User: The target is a DsrE family protein from Candidatus Manganitrophaceae bacterium.

Target sequence: MKIGILMSTGPEHQNGHTVFALTEAFLATSHEVHLFLMDDGIFHIVKKNKIGIVAKLEKLLSKQMCVSICTQSAEKRGISESETLSGVQWLSQHTLARIVADSDRFLSFGT

Starting nanobody, numbered sequentially: QVQLQESGGGLVQAGGSLRLSCAASGTVTKNNRMGWYRQAPGKERELVASILNPLSINYADSVKGRFTISRDNAKNTVYLQMNSLKPEDTAVYYCAVDLGEFPRFDEDNTYWGQGTQVTVSS

Predicted structure:
């Protein structure tokens, strides 16, 4: 299955724990995952953010997973590509609609 | 609309090298997975290599260590460097792009070039 996930909450929020556990389970059963990060969710892939999950995401980047961020969310927060995990796609907010349309299942994790 | 133009095929002796190029236009961007498939006479089309970015590259087992895929996003062009060629690499090589939003090529979202012939003589 193609599973799209939107996460709009930052690394201190419990959603991060849930999303990464679900992602690992989906990949283990050979599903494809596209994790789209917007708003504070982009901080999950900022290298300097020691709460987390940068190393976990690097290990999950594979032929079965895409990770992307909303460019507008990053620009509003002053985050450049050099500050983020390599291999992350920088996408416009128009792309969220394409991810939803291409997903067999879509999950949203917000506040 | 997707337009794919392959080049670089030809005849080469076993052990030789070729470099395939595929220039993409239309709605293809750096965020779309590109790659090559090949089809030998009487066989099914098979994936050879695909790339989204340098951290997301896949190869068929039969070409690992011999073929290298790369991409120039400024030119919207994907390359396949084929080294140590064998007669069994003889096939029509098709450039492909997936306009979907997930890592694997999906039949419903995949667009193909016209193909370029690679012939490896013994």
């Amino acid at each position: 299955m193609k599973i799209g996930i939107l996460m709009s909450t930052g690394p201190e929020h419990q959603n991060g724990h849930t999303v990464f556990a679900l992602t690992e389970a989906f990949l283990a059963t050979s599903h494809e995952v596209h994790l789209f990060l917007m708003d504070d969710g982009i901080f999950h892939i900022v290298k300097k953010n020691k709460i987390g999950i940068v190393a976990k995401l690097e290990k999950l980047l594979s032929k079965q997973m895409c990770v992307s961020i909303c460019t507008q969310s990053a620009e509003k927060r002053g985050i450049s590509e050099s500050e983020t995990l390599s291999g992350v796609q920088w996408l416009s907010q128009h792309t969220l609609a394409r991810i939803v349309a291409d997903s067999d299942r879509f999950l949203s994790f917000g506040t | 609309q997707v337009q794919l133009q392959e080049s670089g095929g030809g005849l080469v002796q076993a052990g030789g090298s070729l470099r395939l190029s595929c220039a993409a236009s239309g709605t293809v961007t750096k965020n779309n997975r590109m790659g090559w498939y090949r089809q030998a006479p009487g066989k099914e089309r098979e994936l050879v290599a695909s790339i989204l970015n340098p951290l997301s590259i896949n190869y068929a087992d039969s070409v690992k260590g011999r073929f290298t895929i790369s991409r120039d996003n400024a030119k919207n062009t994907v390359y396949l460097q084929m080294n140590s060629l064998k007669p069994e690499d003889t096939a029509v090589y098709y450039c492909a792009v997936d306009l979907g939003e997930f890592p694997r090529f999906d039949e419903d979202n995949t667009y193909w070039g016209q193909g370029t012939q690679v012939t490896v003589s013994s």

Advisor: Every structure and binding call here comes from prediction, not measurement.

User: Is the Asn53Gly, Phe102Tyr variant likely to gain or lose affinity against its parent, the starting nanobody?

Advisor: It is likely to lose a great deal. In the parent, Asn53 in CDR2 hydrogen-bonds to the backbone of target Gly87. Phe102 in CDR3 nestles against target strand residues Lys2 to Gly4 and Glu32 to His34, plus Asp102 and Ser103. The variant has no reliable docked position, and either substitution could be responsible.

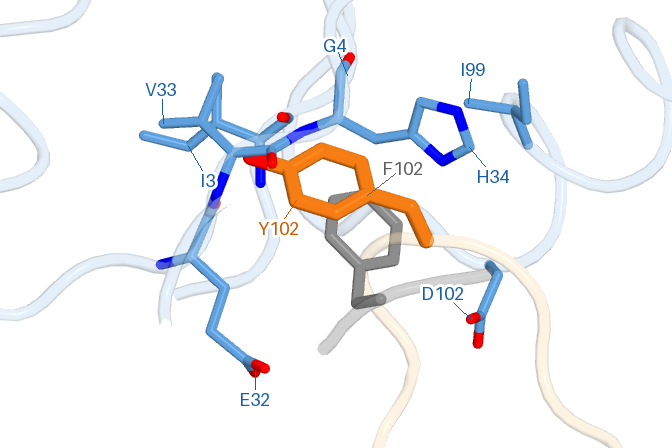
Phe102Tyr overlaid on the parent's pose near target Ile3, Gly4 and His34, with the old side chain gray, the new one orange and target residues blue. Throughout, dashed lines are the polar contacts of just the one model drawn; a bond that most other predictions lack is treated as absent in the text.

User: Claim: Leu55Asn makes a better binder than the parent. Agree or disagree?

Advisor: Disagree; it is predicted to bind far worse. Leu55 in CDR2 rests against Ser86 in a target loop, and with polar asparagine there, no convincing complex forms. That modest contact doesn't explain so large a drop.

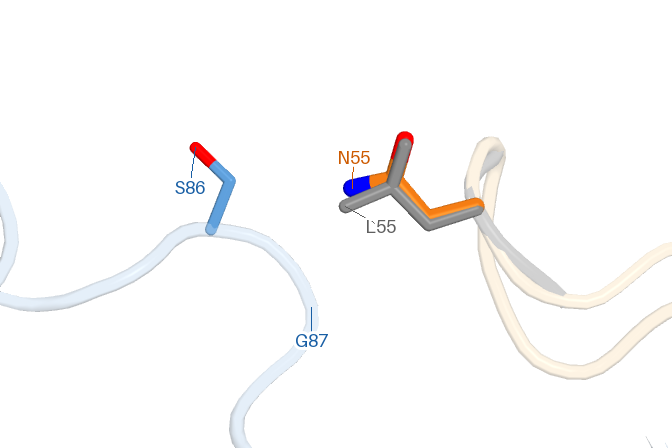
Leu55Asn overlaid on the parent's pose, beside target Ser86 and Gly87.

User: Does the Asn58Phe, Phe102Leu variant bind more tightly than the parent?

Advisor: No, it is expected to bind much less tightly, and its placement is uncertain. Asn58 in CDR2 has no consistent contact to lose. Leucine may fill Phe102's site less well than a flat ring does, though the two changes aren't separated.

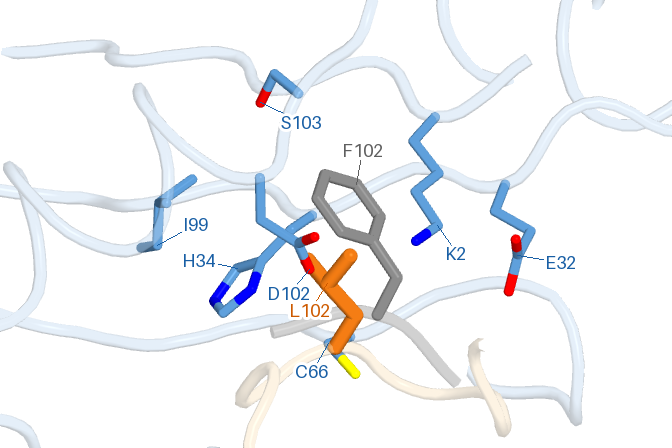
Phe102Leu overlaid on the parent's pose, near target Lys2, Glu32 and His34.

User: Assess the variant with Asn31Ile, Phe102Ile and Pro103Ala.

Advisor: It is likely to lose affinity heavily. In the parent, Asn31 in CDR1 lies against target Leu91, and Pro103 in CDR3 against Glu32, Gln64, Met65 and Cys66. The variant cannot be placed confidently. Removing both the aromatic ring and the rigid proline plausibly unsettles CDR3, but Ile31 may contribute.

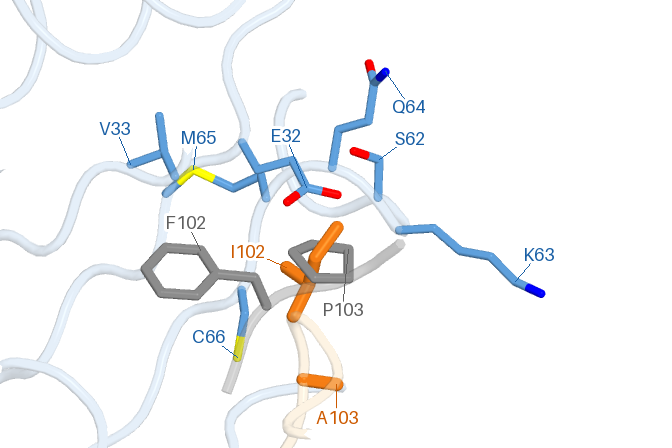
Phe102Ile and Pro103Ala, with target Glu32, Val33 and Ser62 to Cys66.

User: Claim: Leu55Gly with Glu101Val beats the parent. Agree?

Advisor: Agree, it is predicted to bind better, and it becomes the parent. Val101 in CDR3 gives up glutamate's salt bridge to target Arg98 and a backbone hydrogen bond to Asp102. It keeps the backbone bond to His34 and still sits against helix residues Arg98, Ile99 and Asp102. Gly55 only grazes the target.

Binder Asn31 and Leu99 gain backbone hydrogen bonds to target Gln89 and Arg98 respectively, while binder Asp106 stops packing against target Lys2. Valine may suit a spot beside greasy Ile99 and acidic Asp102, though neither substitution is tested alone.

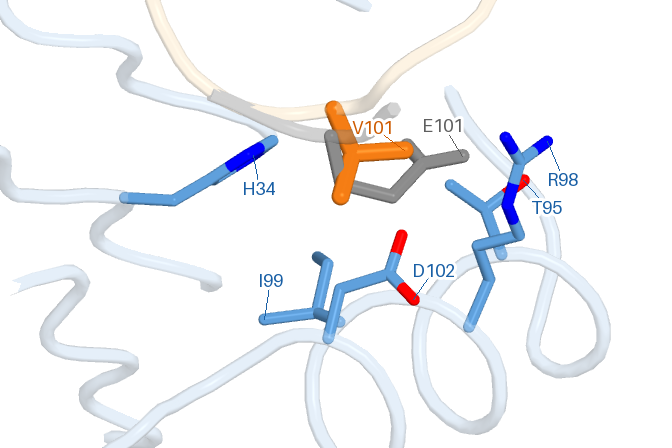
Glu101Val, with target His34, Arg98, Ile99 and Asp102.

User: Does Val101Leu with Arg104Gly tighten binding?

Advisor: No, the prediction is weaker binding. Leu101 reaches target Thr95 but leaves Asp102. Gly104 in CDR3 keeps the backbone bond to target Glu32, but loses arginine's packing there and its hydrogen bond to the Ser30 backbone. Binder Asn53 also loses its bond to target Gly87. A shifted fit or a floppier loop could each account for it.

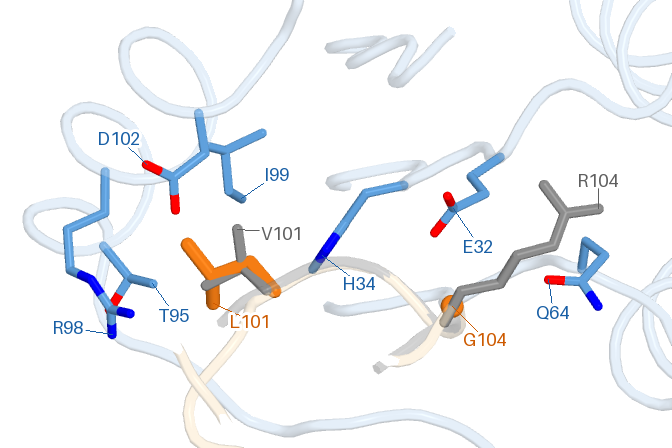
Val101Leu and Arg104Gly, with target Glu32, His34, Thr95 and Ile99.

User: Is affinity likely to rise or fall with Leu52Phe, Asn58Asp and Arg104Thr?

Advisor: It is likely to fall sharply. Phe52 in CDR2 meets target Gln89 as leucine does, and Asp58 makes no lasting contact. Thr104 trades the bond to target Ser30 for an extra one to Glu32. Binder Asn31 loses its backbone bond to target Gln89 while gaining a bond to the Trp90 backbone, and Asn53 lets go of Gly87. Disturbance along that stretch of the target may be the cost.

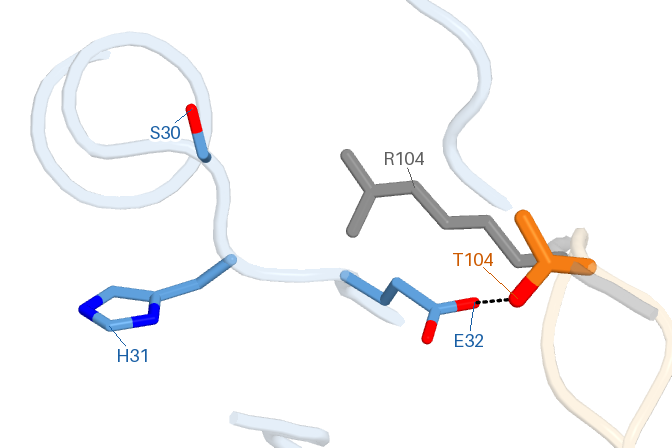
Arg104Thr, with target Ser30, His31 and Glu32.

User: Claim: Leu52Phe alone improves on the parent. Agree or disagree?

Advisor: Disagree; it is computed to bind worse. Leucine packs against target Gln89, whereas the ring merely brushes Gln89 and Cys66. Binder Asn31 again loses its bond to Gln89, though it packs there, and Asn53 again releases Gly87. Binder Asp106 also ends up near the like-charged target Asp102. The bulkier side chain seems to dislodge neighbouring hydrogen bonds, which could explain part of the previous variant's drop.

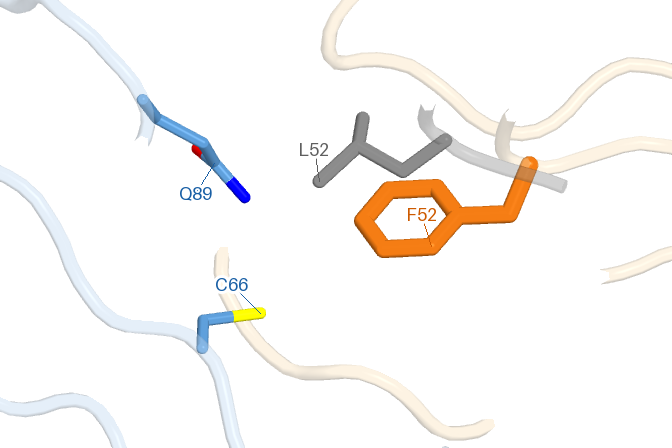
Leu52Phe, with target Cys66 and Gln89.

User: Does Val101Ile bind more tightly than the parent?

Advisor: No, about as tightly in the prediction, so valine stays. Isoleucine keeps the backbone bond to target His34 and the same contacts with Arg98, Ile99 and Asp102. Both side chains branch at the beta carbon, and the extra carbon apparently adds little.

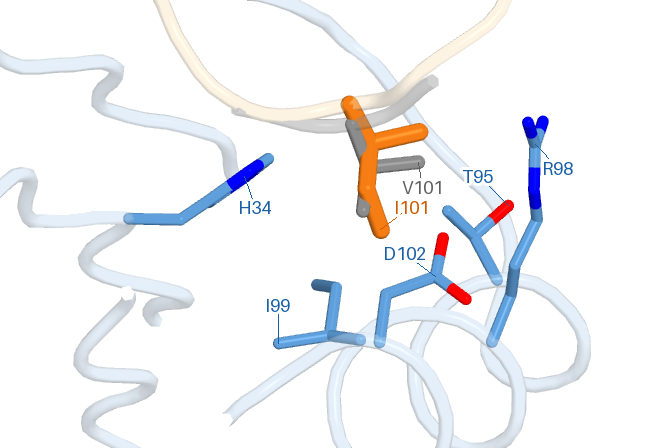
Val101Ile, with target His34, Arg98, Ile99 and Asp102.

User: Assess Ser50Arg together with Gly100Phe.

Advisor: A large loss of affinity is likely. In the parent, Ser50 in CDR2 has no steady hold on the target, and Gly100 in CDR3 just skims target Arg98. No dependable complex emerges for the variant. Both changes put bulk where there was little, so crowding is a reasonable guess.

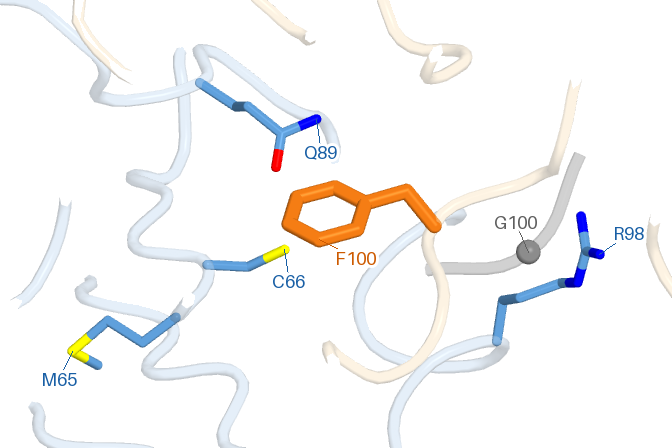
Gly100Phe overlaid on the parent's pose, near target Met65, Cys66, Gln89 and Arg98.

User: Claim: Ser50Asn with Phe102Arg is the better binder. Agree?

Advisor: Disagree; it is predicted to be far worse, with no trustworthy docking. Arginine puts a flexible, charged chain where the ring lies against target Ile3, Val33 and His34, close to positive Lys2. That looks a poor match despite nearby acidic residues, although Asn50 may share the blame.

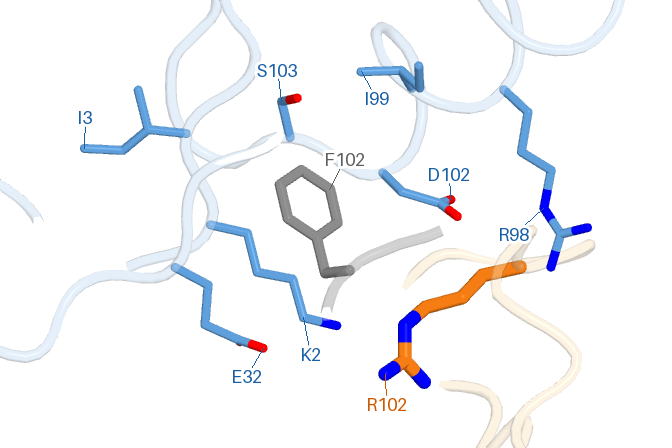
Phe102Arg overlaid on the parent's pose, near target Lys2, Ile3, Glu32 and Asp102.

User: Does the variant with Leu99Asp, Val101Gln and Pro103Ala hold the target more tightly?

Advisor: No, much less tightly by prediction, and its position is unresolved. The parent's Leu99 bonds through its backbone to target Arg98, Val101 lies on the helix, and Pro103 covers Gln64 to Cys66. Making two of these CDR3 residues polar while removing the proline may spoil both packing and loop shape.

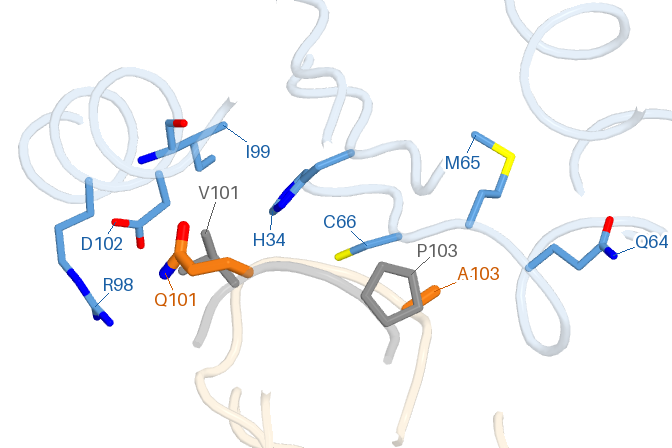
Val101Gln and Pro103Ala, with target His34, Gln64 to Cys66, Arg98 and Ile99.

User: Is Pro103Phe likely to gain or lose affinity?

Advisor: Likely neither; affinity probably holds, and proline stays. Phenylalanine keeps target Gln64 and Met65, drops Glu32 and Cys66, and picks up Lys63. Proline's rigidity therefore seems dispensable if another side chain covers this patch.

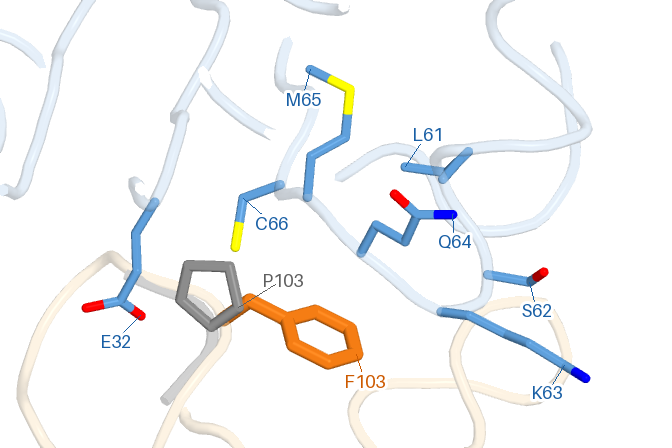
Pro103Phe, with target Glu32 and Leu61 to Cys66.

User: Claim: Ser56Asn, Asn58Tyr and Arg104Ser together improve on the parent. Agree or disagree?

Advisor: Agree, the variant is predicted to bind better and becomes the parent. In CDR2, Tyr58 packs against target Lys63 where asparagine had no steady partner; aromatic rings pair well with lysine's long chain. Ser56 only brushes target Leu61, while Asn56 also skims Ser62, Met65, Cys66 and Gly87. Ser104 gives up the Ser30 bond and packing on Glu32, but keeps its backbone bond to Glu32 and adds a second hydrogen bond there. The credit cannot be divided among the three.

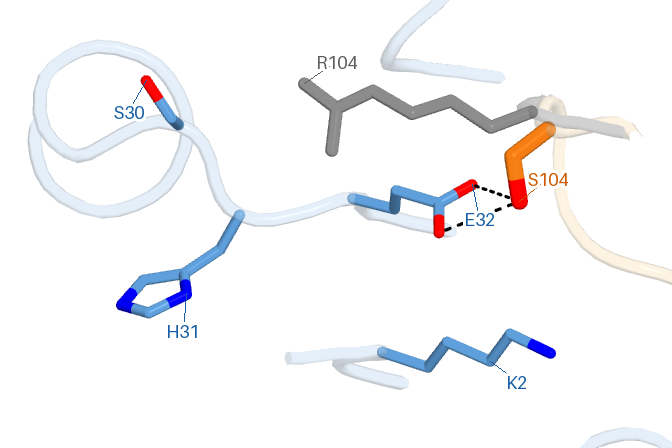
Arg104Ser, with target Lys2, Ser30, His31 and Glu32.

User: Does the Leu99Ile, Phe102Tyr, Ser104Thr variant bind more tightly?

Advisor: No, it is modelled as binding less tightly. Ile99 keeps the backbone bond to target Arg98, and Thr104 keeps both bonds to Glu32 while packing against it. Tyr102 adds hydrogen bonds to target Ser103 and the backbones of Ile3 and Gly4, but stops packing on Gly4 and Asp102. Binder Pro103 also slips off Glu32. The new bonds may not repay the cost of burying a hydroxyl, though tyrosine's effect isn't isolated.

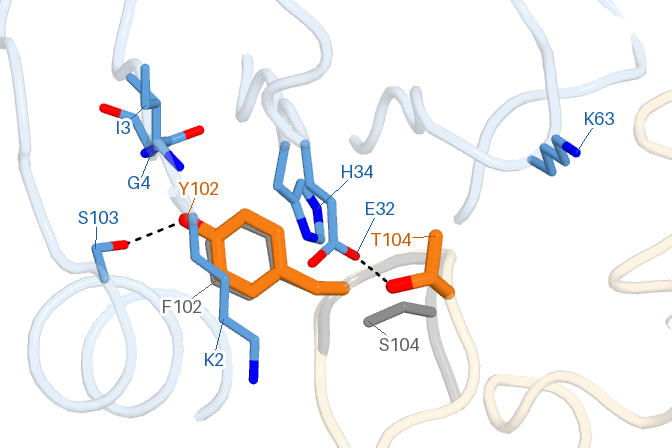
Phe102Tyr and Ser104Thr, with target Lys2 to Gly4, Glu32, His34 and Ser103.

User: Assess whether Asp98Gly gains or loses affinity.

Advisor: It is likely to gain, and it becomes the parent. Neither residue at this CDR3 position consistently touches the target, so contacts don't explain the result. Glycine might let the loop settle more comfortably, or shedding a negative charge might help.

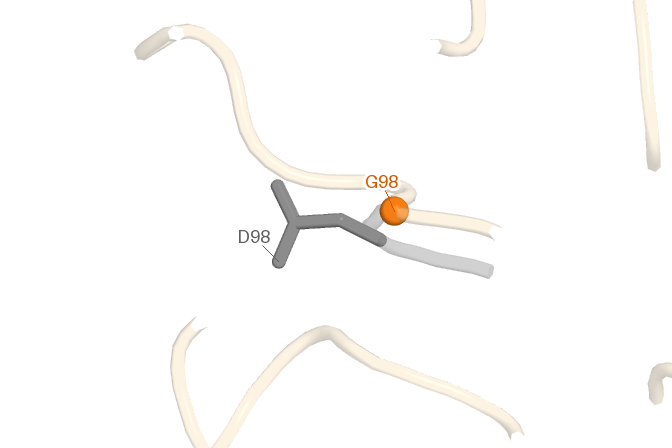
Asp98Gly, with no target residue close enough to be drawn.

User: Which design is best overall?

Advisor: The Asp98Gly variant, which also carries Leu55Gly, Ser56Asn, Asn58Tyr, Glu101Val and Arg104Ser. It is predicted to bind far better than the start, with a confidently modelled interface.

Final sequence: QVQLQESGGGLVQAGGSLRLSCAASGTVTKNNRMGWYRQAPGKERELVASILNPGNIYYADSVKGRFTISRDNAKNTVYLQMNSLKPEDTAVYYCAVGLGVFPSFDEDNTYWGQGTQVTVSS

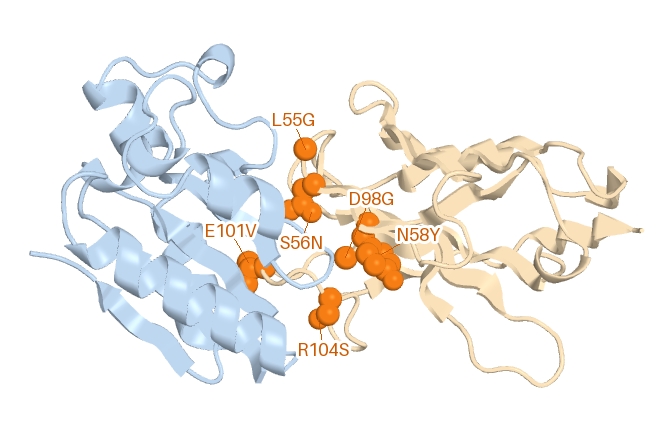
The whole final complex, with the target pale blue, the binder pale orange and side chains that differ from the start as orange spheres.

User: What does this target want from a binder?

Advisor: The predictions favor a CDR3 centred on Phe102, set against the target strands at Lys2 to Gly4 and Glu32 to His34. Every variant replacing it fares worse, though always alongside other changes. Valine or isoleucine suits position 101 against the helix, and proline or phenylalanine suits 103 against Gln64 and Met65. The best design has glycine at 98 and serine at 104, bonded to target Glu32. Binder Leu99 and Val101 add backbone bonds to target Arg98 and His34.

Around that core, the predictions favor Leu52 on target Gln89, with Asn31 and Asn53 bonded to Gln89 and Gly87. In the final model, Asn56 bonds to the target's Met65 backbone and Tyr58 rests on Lys63. Binder Lys30 and Asp106 form salt bridges with target Glu81 and Lys2.

The predictions argue most directly against phenylalanine at 52 and asparagine at 55. From combined changes only, they also discourage enlarging positions 50 and 100, putting polar residues at 99 and 101, or shrinking 103 to alanine.